# Antibody replacements against a DjlA domain protein

The target is an archaeal co-chaperone DjlA N-terminal domain-containing protein.

Target sequence: MGEIHITNLSSVSMNEGTLDTVGVFRGATTLALQDGHLDDQEMRILARLSHALRLEDGTPVRVYEDIMATRDSDPGRVITRSEAMLAYGQVLEAYCTISEPSQEAALLLSYMRAVFDINETEHREFVRSVDRHLEQVVHRNVAAQLRTTIDDAIELVTNPLQNLRIKK

Starting antibody Fv, with heavy and light chains each numbered sequentially: VH: QITLKESGPTLVKPTQTLTLTCTFSGFSLSTSDVAISWIRQPPGKALEWLASIWSFGIAPNNPSLKSRLTVTKDTSKNQVVLTMTNMDPVDTATYYCARRGSDSDNDDYSMIWGQGTLVTVSS VL: DIQMTQSPSSLSTSVGDRVTITCRASQDISNYLAWYQQKPGKAPKLLIYAASNLQSGVASRFSGSGSGTDFTFTISSLQPEDVATYFCQQLKSVSLTFGQGTKLEIK

The two are predicted to dock like this:
């Protein structure tokens, strides 16, 4: 649990080309489970991540069971830079549809940014792209409720570890 | 157009196993971040959540019923199946399947319900 | 589990009256709350989503408010067709829970 904190990932100068799909999903799922509960918000983010990583049927359940049993998971496919960028965009979009994100949801987004090594310029462009997309597809009253979340996403990833506070 | 329909037996004897199928159209579990939930309502009583299955396969169950419930999916058939063991007359209810998730019009703050099927448990 | 406590359990009032129904969540659910209308023998019909947003095609006399733990549903001027049971549902947790319902009748 503590070794999967973003601090651990950002303090290690690692070759980003060695990330694998199962390892990424396992790290995200472990963070979502750190207080023993799965919120709807985390389930949505994890489902979107599983889809973006093209995990095979049964893999998410096996990873969940491995975590609960304190068992290692077999590695998955190596993630290319293009795949990491696509997955981040989809996770960010899922996050931005949450009107009042939990601390756990915010931590998942920060984790994904750190793991995929998403720099500030890339992140800002992703947020702008998601903002434009959501304005096109959601109702005006729902879009207004999401404005705070979109603005918080900018602040959170500018200082990804600074604002990880217990909200509940 | 998103639709869900419950099918299965309408009469079950005590101790038997109930199997209900939710057949849906207008979306796929393989391509979205949605969940199908099973919810029941005894006559004249409140709704009770039984179980859900999410598109990626994780299926939380109501803890008070967990040992009796199994939910599985068949993504190629657009079906979700609920199995509930050891039925008792108190399990007489209308059983609904419902979808939640990121549908574009109402996002994930809502559910789309099937019409429901009444299951009577009696000798 | 997040417990939803709804009140009143029943209400009898006159056409044109203002109706108020409340739900309280046992913990913070943000705005992940929906209000439903259910008539006998029918599936629930969504009226309000995200605590305060009116579902498309639903009459403007229905409204919702609140965030966190305390939520209110209002019918500004009761109509004869509004005779039904009303209930709330939280969608914050994967373990869905529902209010006990309020049976609304006209005197």
């Amino acid at each position: 649990m503590g070794e999967i904190h973003i601090t651990n990932l950002s303090s290690v100068s690692m070759n980003e080309g060695t990330l694998d799909t199962v390892g990424v999903f396992r790290g995200a799922t472990t963070l979502a489970l750190q207080d023993g509960h799965l919120d709807d918000q985390e389930m949505r983010i994890l489902a979107r991540l599983s889809h973006a990583l093209r995990l095979e049927d049964g893999t998410p359940v096996r990873v969940y069971e491995d975590i609960m049993a304190t068992r290692d998971s077999d590695p998955g496919r190596v993630i290319t830079r293009s795949e990491a960028m696509l997955a981040y965009g989809q996770v960010l979009e899922a996050y931005c549809t949450i009107s009042e994100p939990s601390q756990e949801a915010a931590l998942l987004l920060s984790y994904m940014r750190a793991v995929f090594d998403i720099n500030e310029t890339e992140h800002r462009e992703f947020v702008r792209s998601v903002d434009r997309h959501l304005e096109q597809v959601v109702h005006r009253n729902v879009a207004a409720q999401l404005r705070t979340t979109i603005d918080d996403a900018i602040e959170l990833v500018t200082n990804p570890l600074q604002n990880l506070r217990i909200k509940k | 157009q998103i639709t869900l329909k419950e099918s299965g037996p309408t009469l079950v004897k005590p101790t038997q196993t109930l199997t209900l199928t939710c057949t849906f159209s207008g979306f796929s579990l393989s391509t979205s971040d949605v969940a199908i939930s099973w919810i029941r309502q005894p006559p004249g009583k409140a709704l009770e959540w039984l179980a859900s299955i999410w598109s990626f396969g994780i299926a939380p169950n109501n803890p008070s019923l967990k040992s009796r419930l199994t939910v599985t999916k068949d993504t190629s058939k657009n079906q979700v199946v609920l199995t509930m063991t050891n039925m008792d007359p108190v399990d007489t209810a209308t059983y609904y399947c419902a979808r939640r998730g990121s549908d574009s019009d109402n996002d994930d703050y809502s559910m789309i319900w099937g019409q429901g099927t009444l299951v009577t448990v009696s000798s | 589990d997040i417990q939803m406590t709804q009140s009143p359990s029943s209400l009898s009032t006159s056409v044109g009256d203002r109706v108020t129904i409340t739900c309280r969540a046992s913990q913070d659910i943000s705005n992940y709350l929906a209000w439903y209308q259910q008539k006998p023998g029918k599936a629930p019909k969504l009226l309000i989503y995200a605590a305060s947003n009116l579902q498309s095609g639903v009459a403007s006399r229905f409204s919702g408010s609140g965030s966190g733990t305390d939520f209110t549903f209002t019918i500004s001027s009761l109509q004869p067709e509004d005779v039904a049971t009303y209930f709330c549902q939280q969608l914050k947790s994967v373990s869905l829970t529902f209010g006990q319902g309020t049976k609304l009748e006209i005197k």

All structures and binding effects described here are computed, and none is measured.

## Trial 1

Problem: Should heavy Phe56→Val together with heavy Ser102→Phe be avoided?

Solution: Yes, predicted binding drops far below that of the reference, meaning the best design so far, here the starting one. Heavy Phe56 in CDR-H2 lies against a mostly hydrophobic helical patch formed by target Phe25, Met43, Leu46, Ala47, Ser50 and Pro60. Heavy Ser102 in CDR-H3 has no stable contact. Valine may be too small for the patch, but the variant has no reliable pose, and neither replacement can be blamed alone.

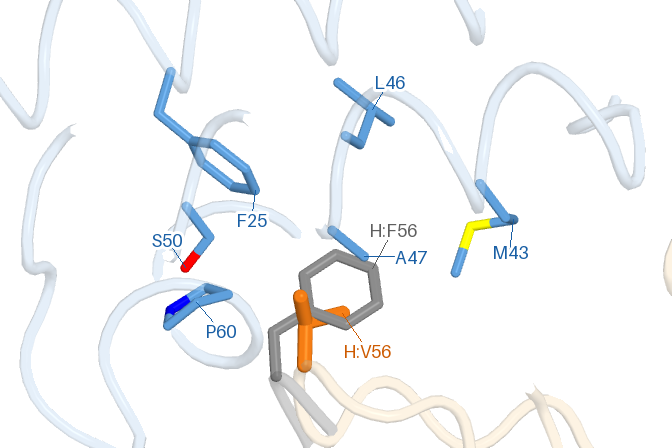
Heavy Phe56→Val, with the old side chain gray, the new one orange, and target residues including Phe25, Met43 and Leu46 blue. Dashes in these pictures mark polar contacts in a single prediction; the description keeps to bonds found in a majority of the models.

## Trial 2

Problem: Would light Val94→Trp help or hurt the interaction with the target?

Solution: It is predicted to hurt badly. This CDR-L3 valine rests on target Asp39, Asp40 and Met43, where a loop meets a helix. The variant cannot be placed with confidence, perhaps because the large indole ring does not fit there.

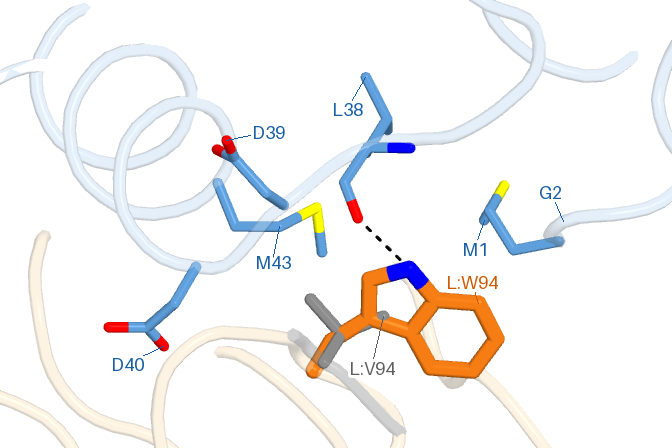
Light Val94→Trp with target Leu38, Asp39, Asp40 and Met43.

## Trial 3

Problem: Would heavy Asn106→Asp disrupt binding to the target?

Solution: No, modelled binding looks undisturbed, and the reference stays. The CDR-H3 asparagine has no lasting contact, and aspartate only grazes target His139 and Val142. The added charge probably sits too far out to matter.

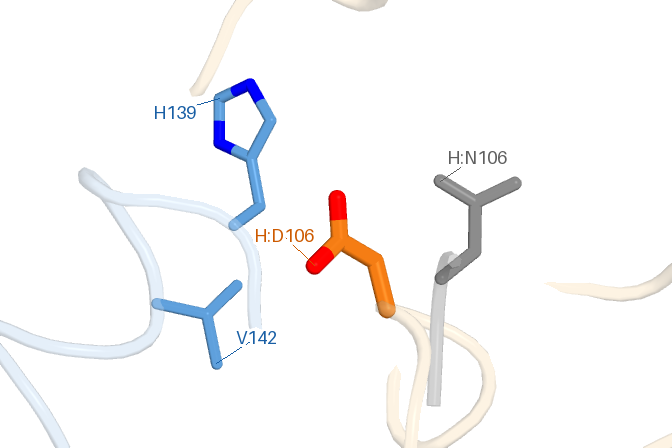
Heavy Asn106→Asp with target His139 and Val142.

## Trial 4

Problem: In your opinion, does heavy Ile58→Val push predicted affinity up or down?

Solution: Down, by a large computed margin. In CDR-H2, the isoleucine nestles against target Met43, Val61 and Tyr64. The variant yields no trustworthy pose. Valine is just one carbon smaller, which suggests that this hydrophobic surface needs a side chain with enough reach.

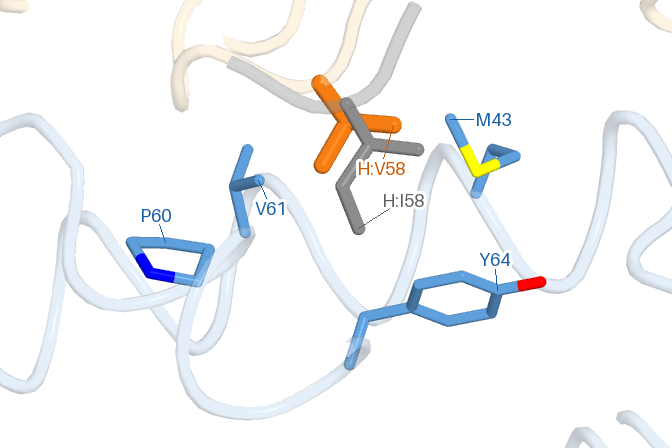
Heavy Ile58→Val with target Met43, Pro60, Val61 and Tyr64.

## Trial 5

Problem: Where does the heavy Trp54→Asn variant stand relative to the reference?

Solution: Far behind in predicted binding. The CDR-H2 tryptophan spreads across target Asp40, Met43 and Arg44. A small, polar asparagine probably cannot cover that stretch of helix, although the variant's pose is too uncertain to show its contacts.

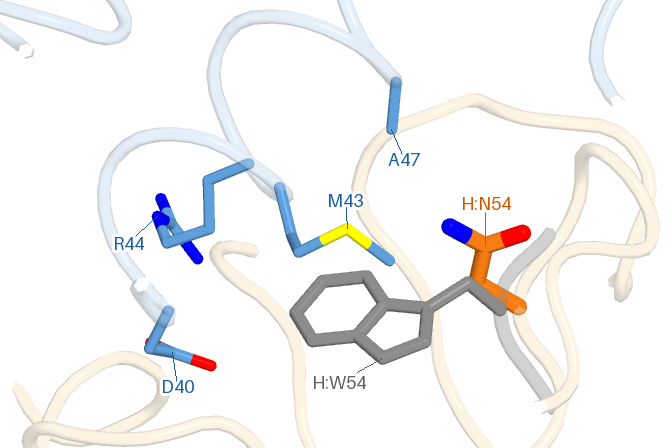
Heavy Trp54→Asn, laid onto the earlier design's pose, with target Asp40, Met43, Arg44 and Ala47.

## Trial 6

Problem: Should heavy Ser102→Tyr be avoided?

Solution: No, it greatly boosts predicted binding, and the variant becomes the reference. The serine has no steady partner, and tyrosine merely brushes target Val138. Elsewhere in CDR-H3, heavy Asp107 gains packing against target Val142, while heavy Tyr109 trades a hydrogen bond to target Ser99 for packing against target Arg44. The new ring's own contact does not explain the gain, which may come from the loop settling differently.

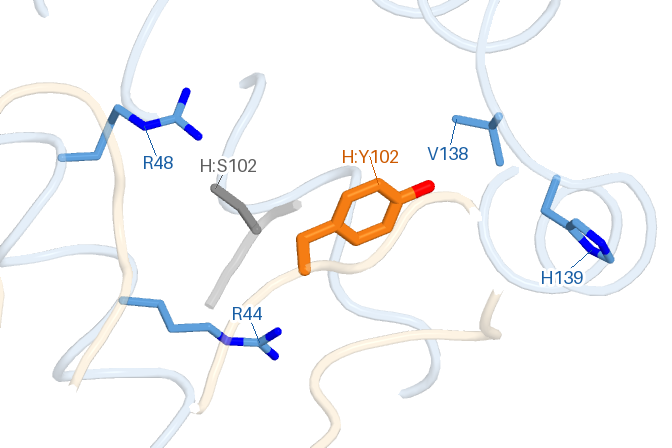
Heavy Ser102→Tyr with target Arg44, Arg48, Val138 and His139.

## Trial 7

Problem: Would light Tyr32→Arg help or hurt the interaction?

Solution: It is expected to help, and it is carried forward. The CDR-L1 tyrosine leans on target Gln41 and hydrogen-bonds to it, whereas arginine only skims target Gln41 and Ile98. Heavy Asp107 also loses its packing against target Val142. These contacts do not account for the improvement, though a positive charge may suit the nearby acidic target residues Asp40 and Glu100.

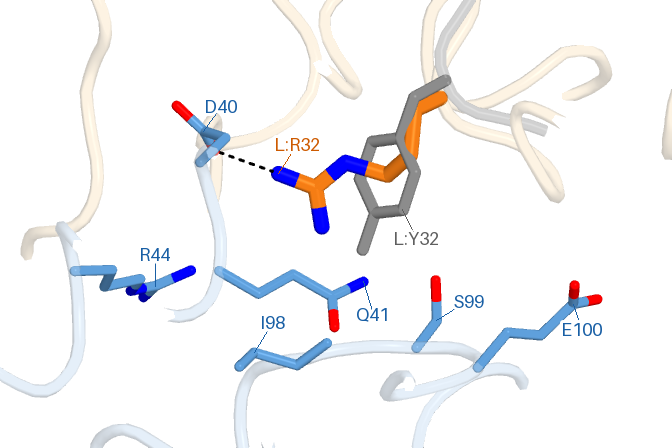
Light Tyr32→Arg with target Asp40, Gln41, Ile98, Ser99 and Glu100.

## Trial 8

Problem: Would heavy Phe56→Lys with light Ala50→Leu disrupt binding?

Solution: Yes, predicted binding is severely disrupted. Heavy Phe56 covers the hydrophobic patch around target Phe25 and Leu46, while light Ala50 in CDR-L2 hardly reaches target Gln145. No dependable pose emerges for the variant. Burying a charged lysine in that patch would probably be costly, but the leucine may contribute too.

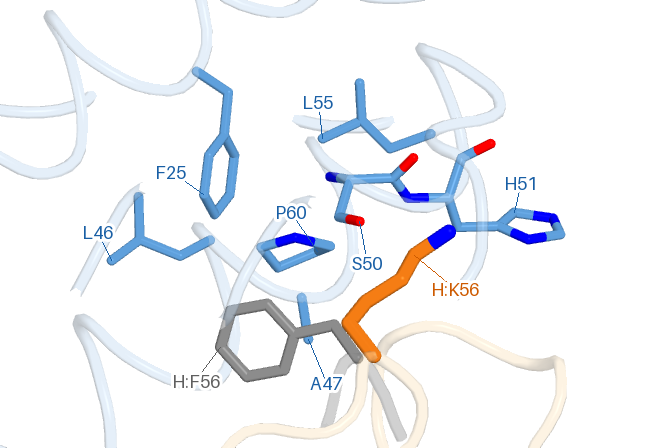
Heavy Phe56→Lys, laid onto the earlier design's pose, with target Phe25, Leu46, Ala47 and Pro60.

## Trial 9

Problem: Would you say heavy Arg100→Ile moves predicted affinity up or down?

Solution: Down, in the prediction. This CDR-H3 arginine packs against target Asp40 and forms a salt bridge with it, while isoleucine makes no consistent contact. The light chain's contacts shift as well: Asn31 takes over from Ser30 in bonding to target Glu100, Asn53 loses its hydrogen bond to target Gln145, and Val94 leaves target Asp39. Losing the charge pair is the likeliest cause.

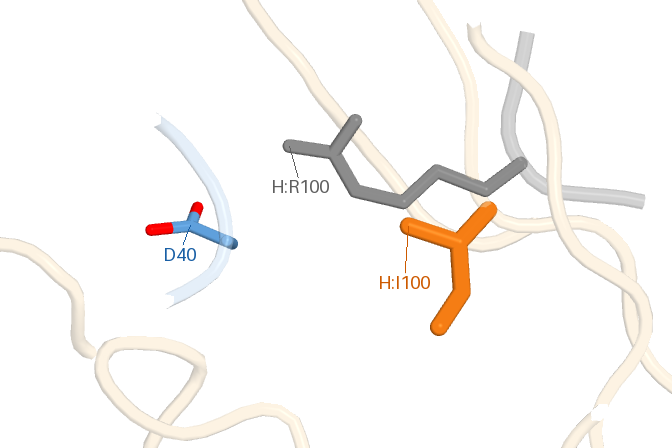
Heavy Arg100→Ile with target Asp40.

## Trial 10

Problem: Can you tell where light Val94→Met stands relative to the reference?

Solution: Behind it in computed binding. Valine contacts target Asp39 and Met43, while methionine keeps Met43 but exchanges Asp39 for Leu38. Together with the tryptophan result, this suggests that the site prefers a compact side chain.

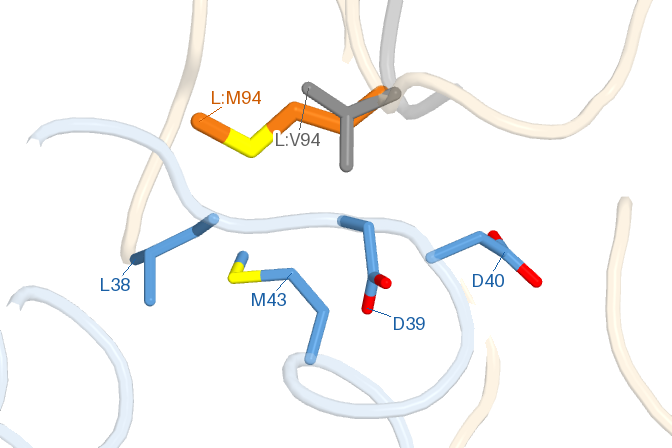
Light Val94→Met with target Leu38, Asp39, Asp40 and Met43.

## Trial 11

Problem: Should heavy Asp33→Tyr be avoided?

Solution: Yes, modelled binding drops sharply. The CDR-H1 aspartate forms a salt bridge with target Arg48. Tyrosine hydrogen-bonds to that arginine and rests against it and target His51, while heavy Ile58 loses its packing with target Tyr64. The new contacts apparently cannot replace a negative charge facing this basic side of the helix.

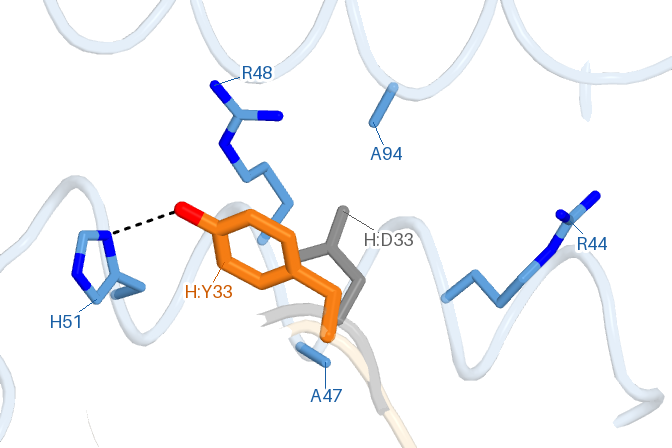
Heavy Asp33→Tyr with target Arg44, Ala47, Arg48 and His51.

## Trial 12

Problem: Would heavy Ile58→Phe with light Leu91→Tyr help or hurt the interaction?

Solution: The pair is predicted to help, and both replacements join the reference. Phenylalanine keeps the isoleucine's contacts with target Met43, Val61 and Tyr64 and adds Pro60. Light position 91 in CDR-L3 only grazes target Asp40 before and after, and heavy Arg100 stops packing against that aspartate. Fuller hydrophobic coverage would fit the earlier loss with valine at heavy 58, but neither replacement is tested alone.

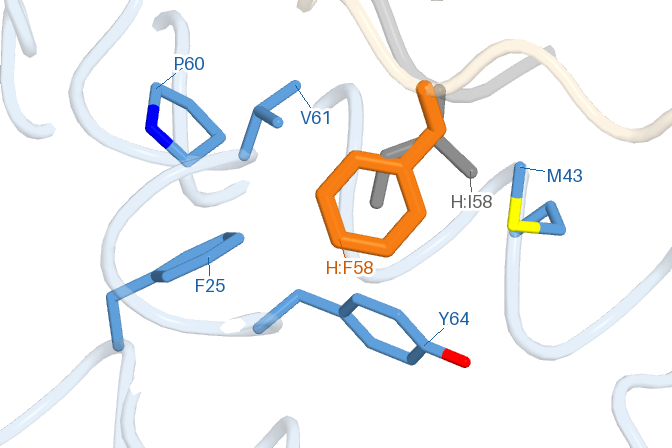
Heavy Ile58→Phe with target Met43, Pro60, Val61 and Tyr64.

## Trial 13

Problem: Would heavy Phe56→Pro disrupt binding to the target?

Solution: Yes, binding is expected to weaken. Proline retains target Ala47, Ser50 and Pro60 but gives up Phe25, Met43 and Leu46, and heavy Trp54 loses its packing against target Arg44. Heavy Phe58 picks up target Phe25, which may soften the loss, but proline seems too small to fill the patch.

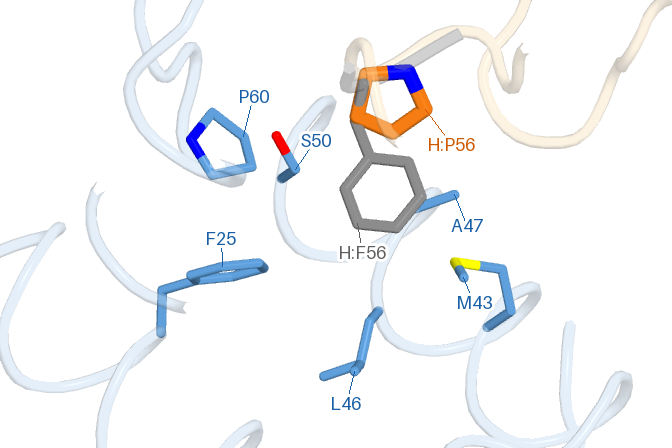
Heavy Phe56→Pro with target Phe25, Met43, Leu46, Ala47, Ser50 and Pro60.

## Trial 14

Problem: In your view, do light Asn31→Pro and light Ser93→Tyr together push predicted affinity up or down?

Solution: Down, as modelled. The CDR-L1 asparagine hydrogen-bonds to target Ser99 and lies against Glu100, whereas proline keeps only a faint touch on Glu100. In CDR-L3, position 93 goes from skimming target Asp40 to resting on target His37, and light Lys92 loses its salt bridge with target Asp39. Either lost polar contact could explain the decline.

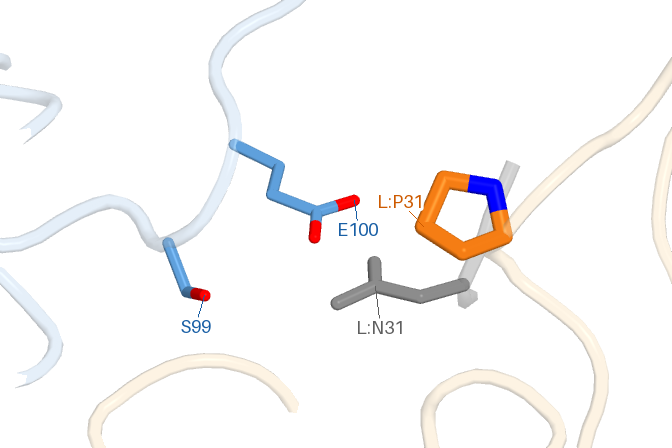
Light Asn31→Pro with target Ser99 and Glu100.

## Trial 15

Problem: Where does a variant with heavy Tyr102→Asp and heavy Asp105→Met stand relative to the reference?

Solution: About level in predicted binding, so the reference stays. In the reference, heavy Tyr102 now hydrogen-bonds to target Asp40 and lies against target Arg44, while heavy Asp105 just reaches target Val137. Neither new side chain holds a contact, and heavy Arg100 comes close to the like-charged target Arg44. The contacts do not explain why the pair is tolerated.

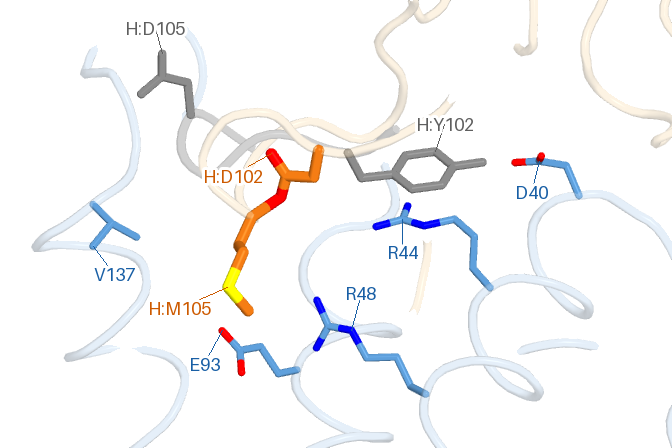
Heavy Tyr102→Asp and heavy Asp105→Met with target Asp40, Arg44, Arg48 and Val137.

## What the target wants

The best design carries heavy Ile58→Phe, heavy Ser102→Tyr, light Tyr32→Arg and light Leu91→Tyr. It has a confidently modelled interface and is predicted to bind far better than the start.

Final sequence: VH: QITLKESGPTLVKPTQTLTLTCTFSGFSLSTSDVAISWIRQPPGKALEWLASIWSFGFAPNNPSLKSRLTVTKDTSKNQVVLTMTNMDPVDTATYYCARRGYDSDNDDYSMIWGQGTLVTVSS VL: DIQMTQSPSSLSTSVGDRVTITCRASQDISNRLAWYQQKPGKAPKLLIYAASNLQSGVASRFSGSGSGTDFTFTISSLQPEDVATYFCQQYKSVSLTFGQGTKLEIK

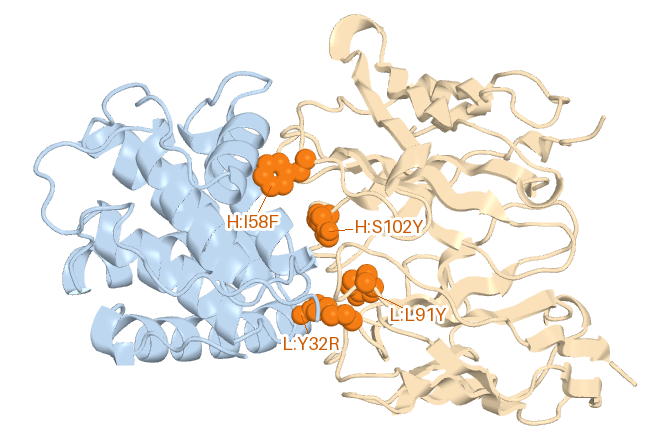
The final complex, with the target pale blue, the binder pale orange, and side chains that differ from the start as orange spheres.

The predictions favor large hydrophobic side chains in CDR-H2, with heavy Trp54, Phe56 and Phe58 covering the helical surface around target Met43. Around that core they favor complementary charges: heavy Asp33 with target Arg44 and Arg48, and heavy Arg100 with target Asp40. Light Lys92 pairs with target Asp39 and heavy Lys73 with target Asp57, although neither lysine is varied.

At the target's Ser99–Glu100 loop, they favor hydrogen-bonding side chains, namely light Asn31 and Arg32, with the arginine reaching the loop's backbone in the final model. Tyrosine is preferred to serine at heavy 102, though it may not be essential.

The predictions argue against shrinking heavy 54, 56 or 58, removing the charge at heavy 33 or 100, and enlarging light Val94.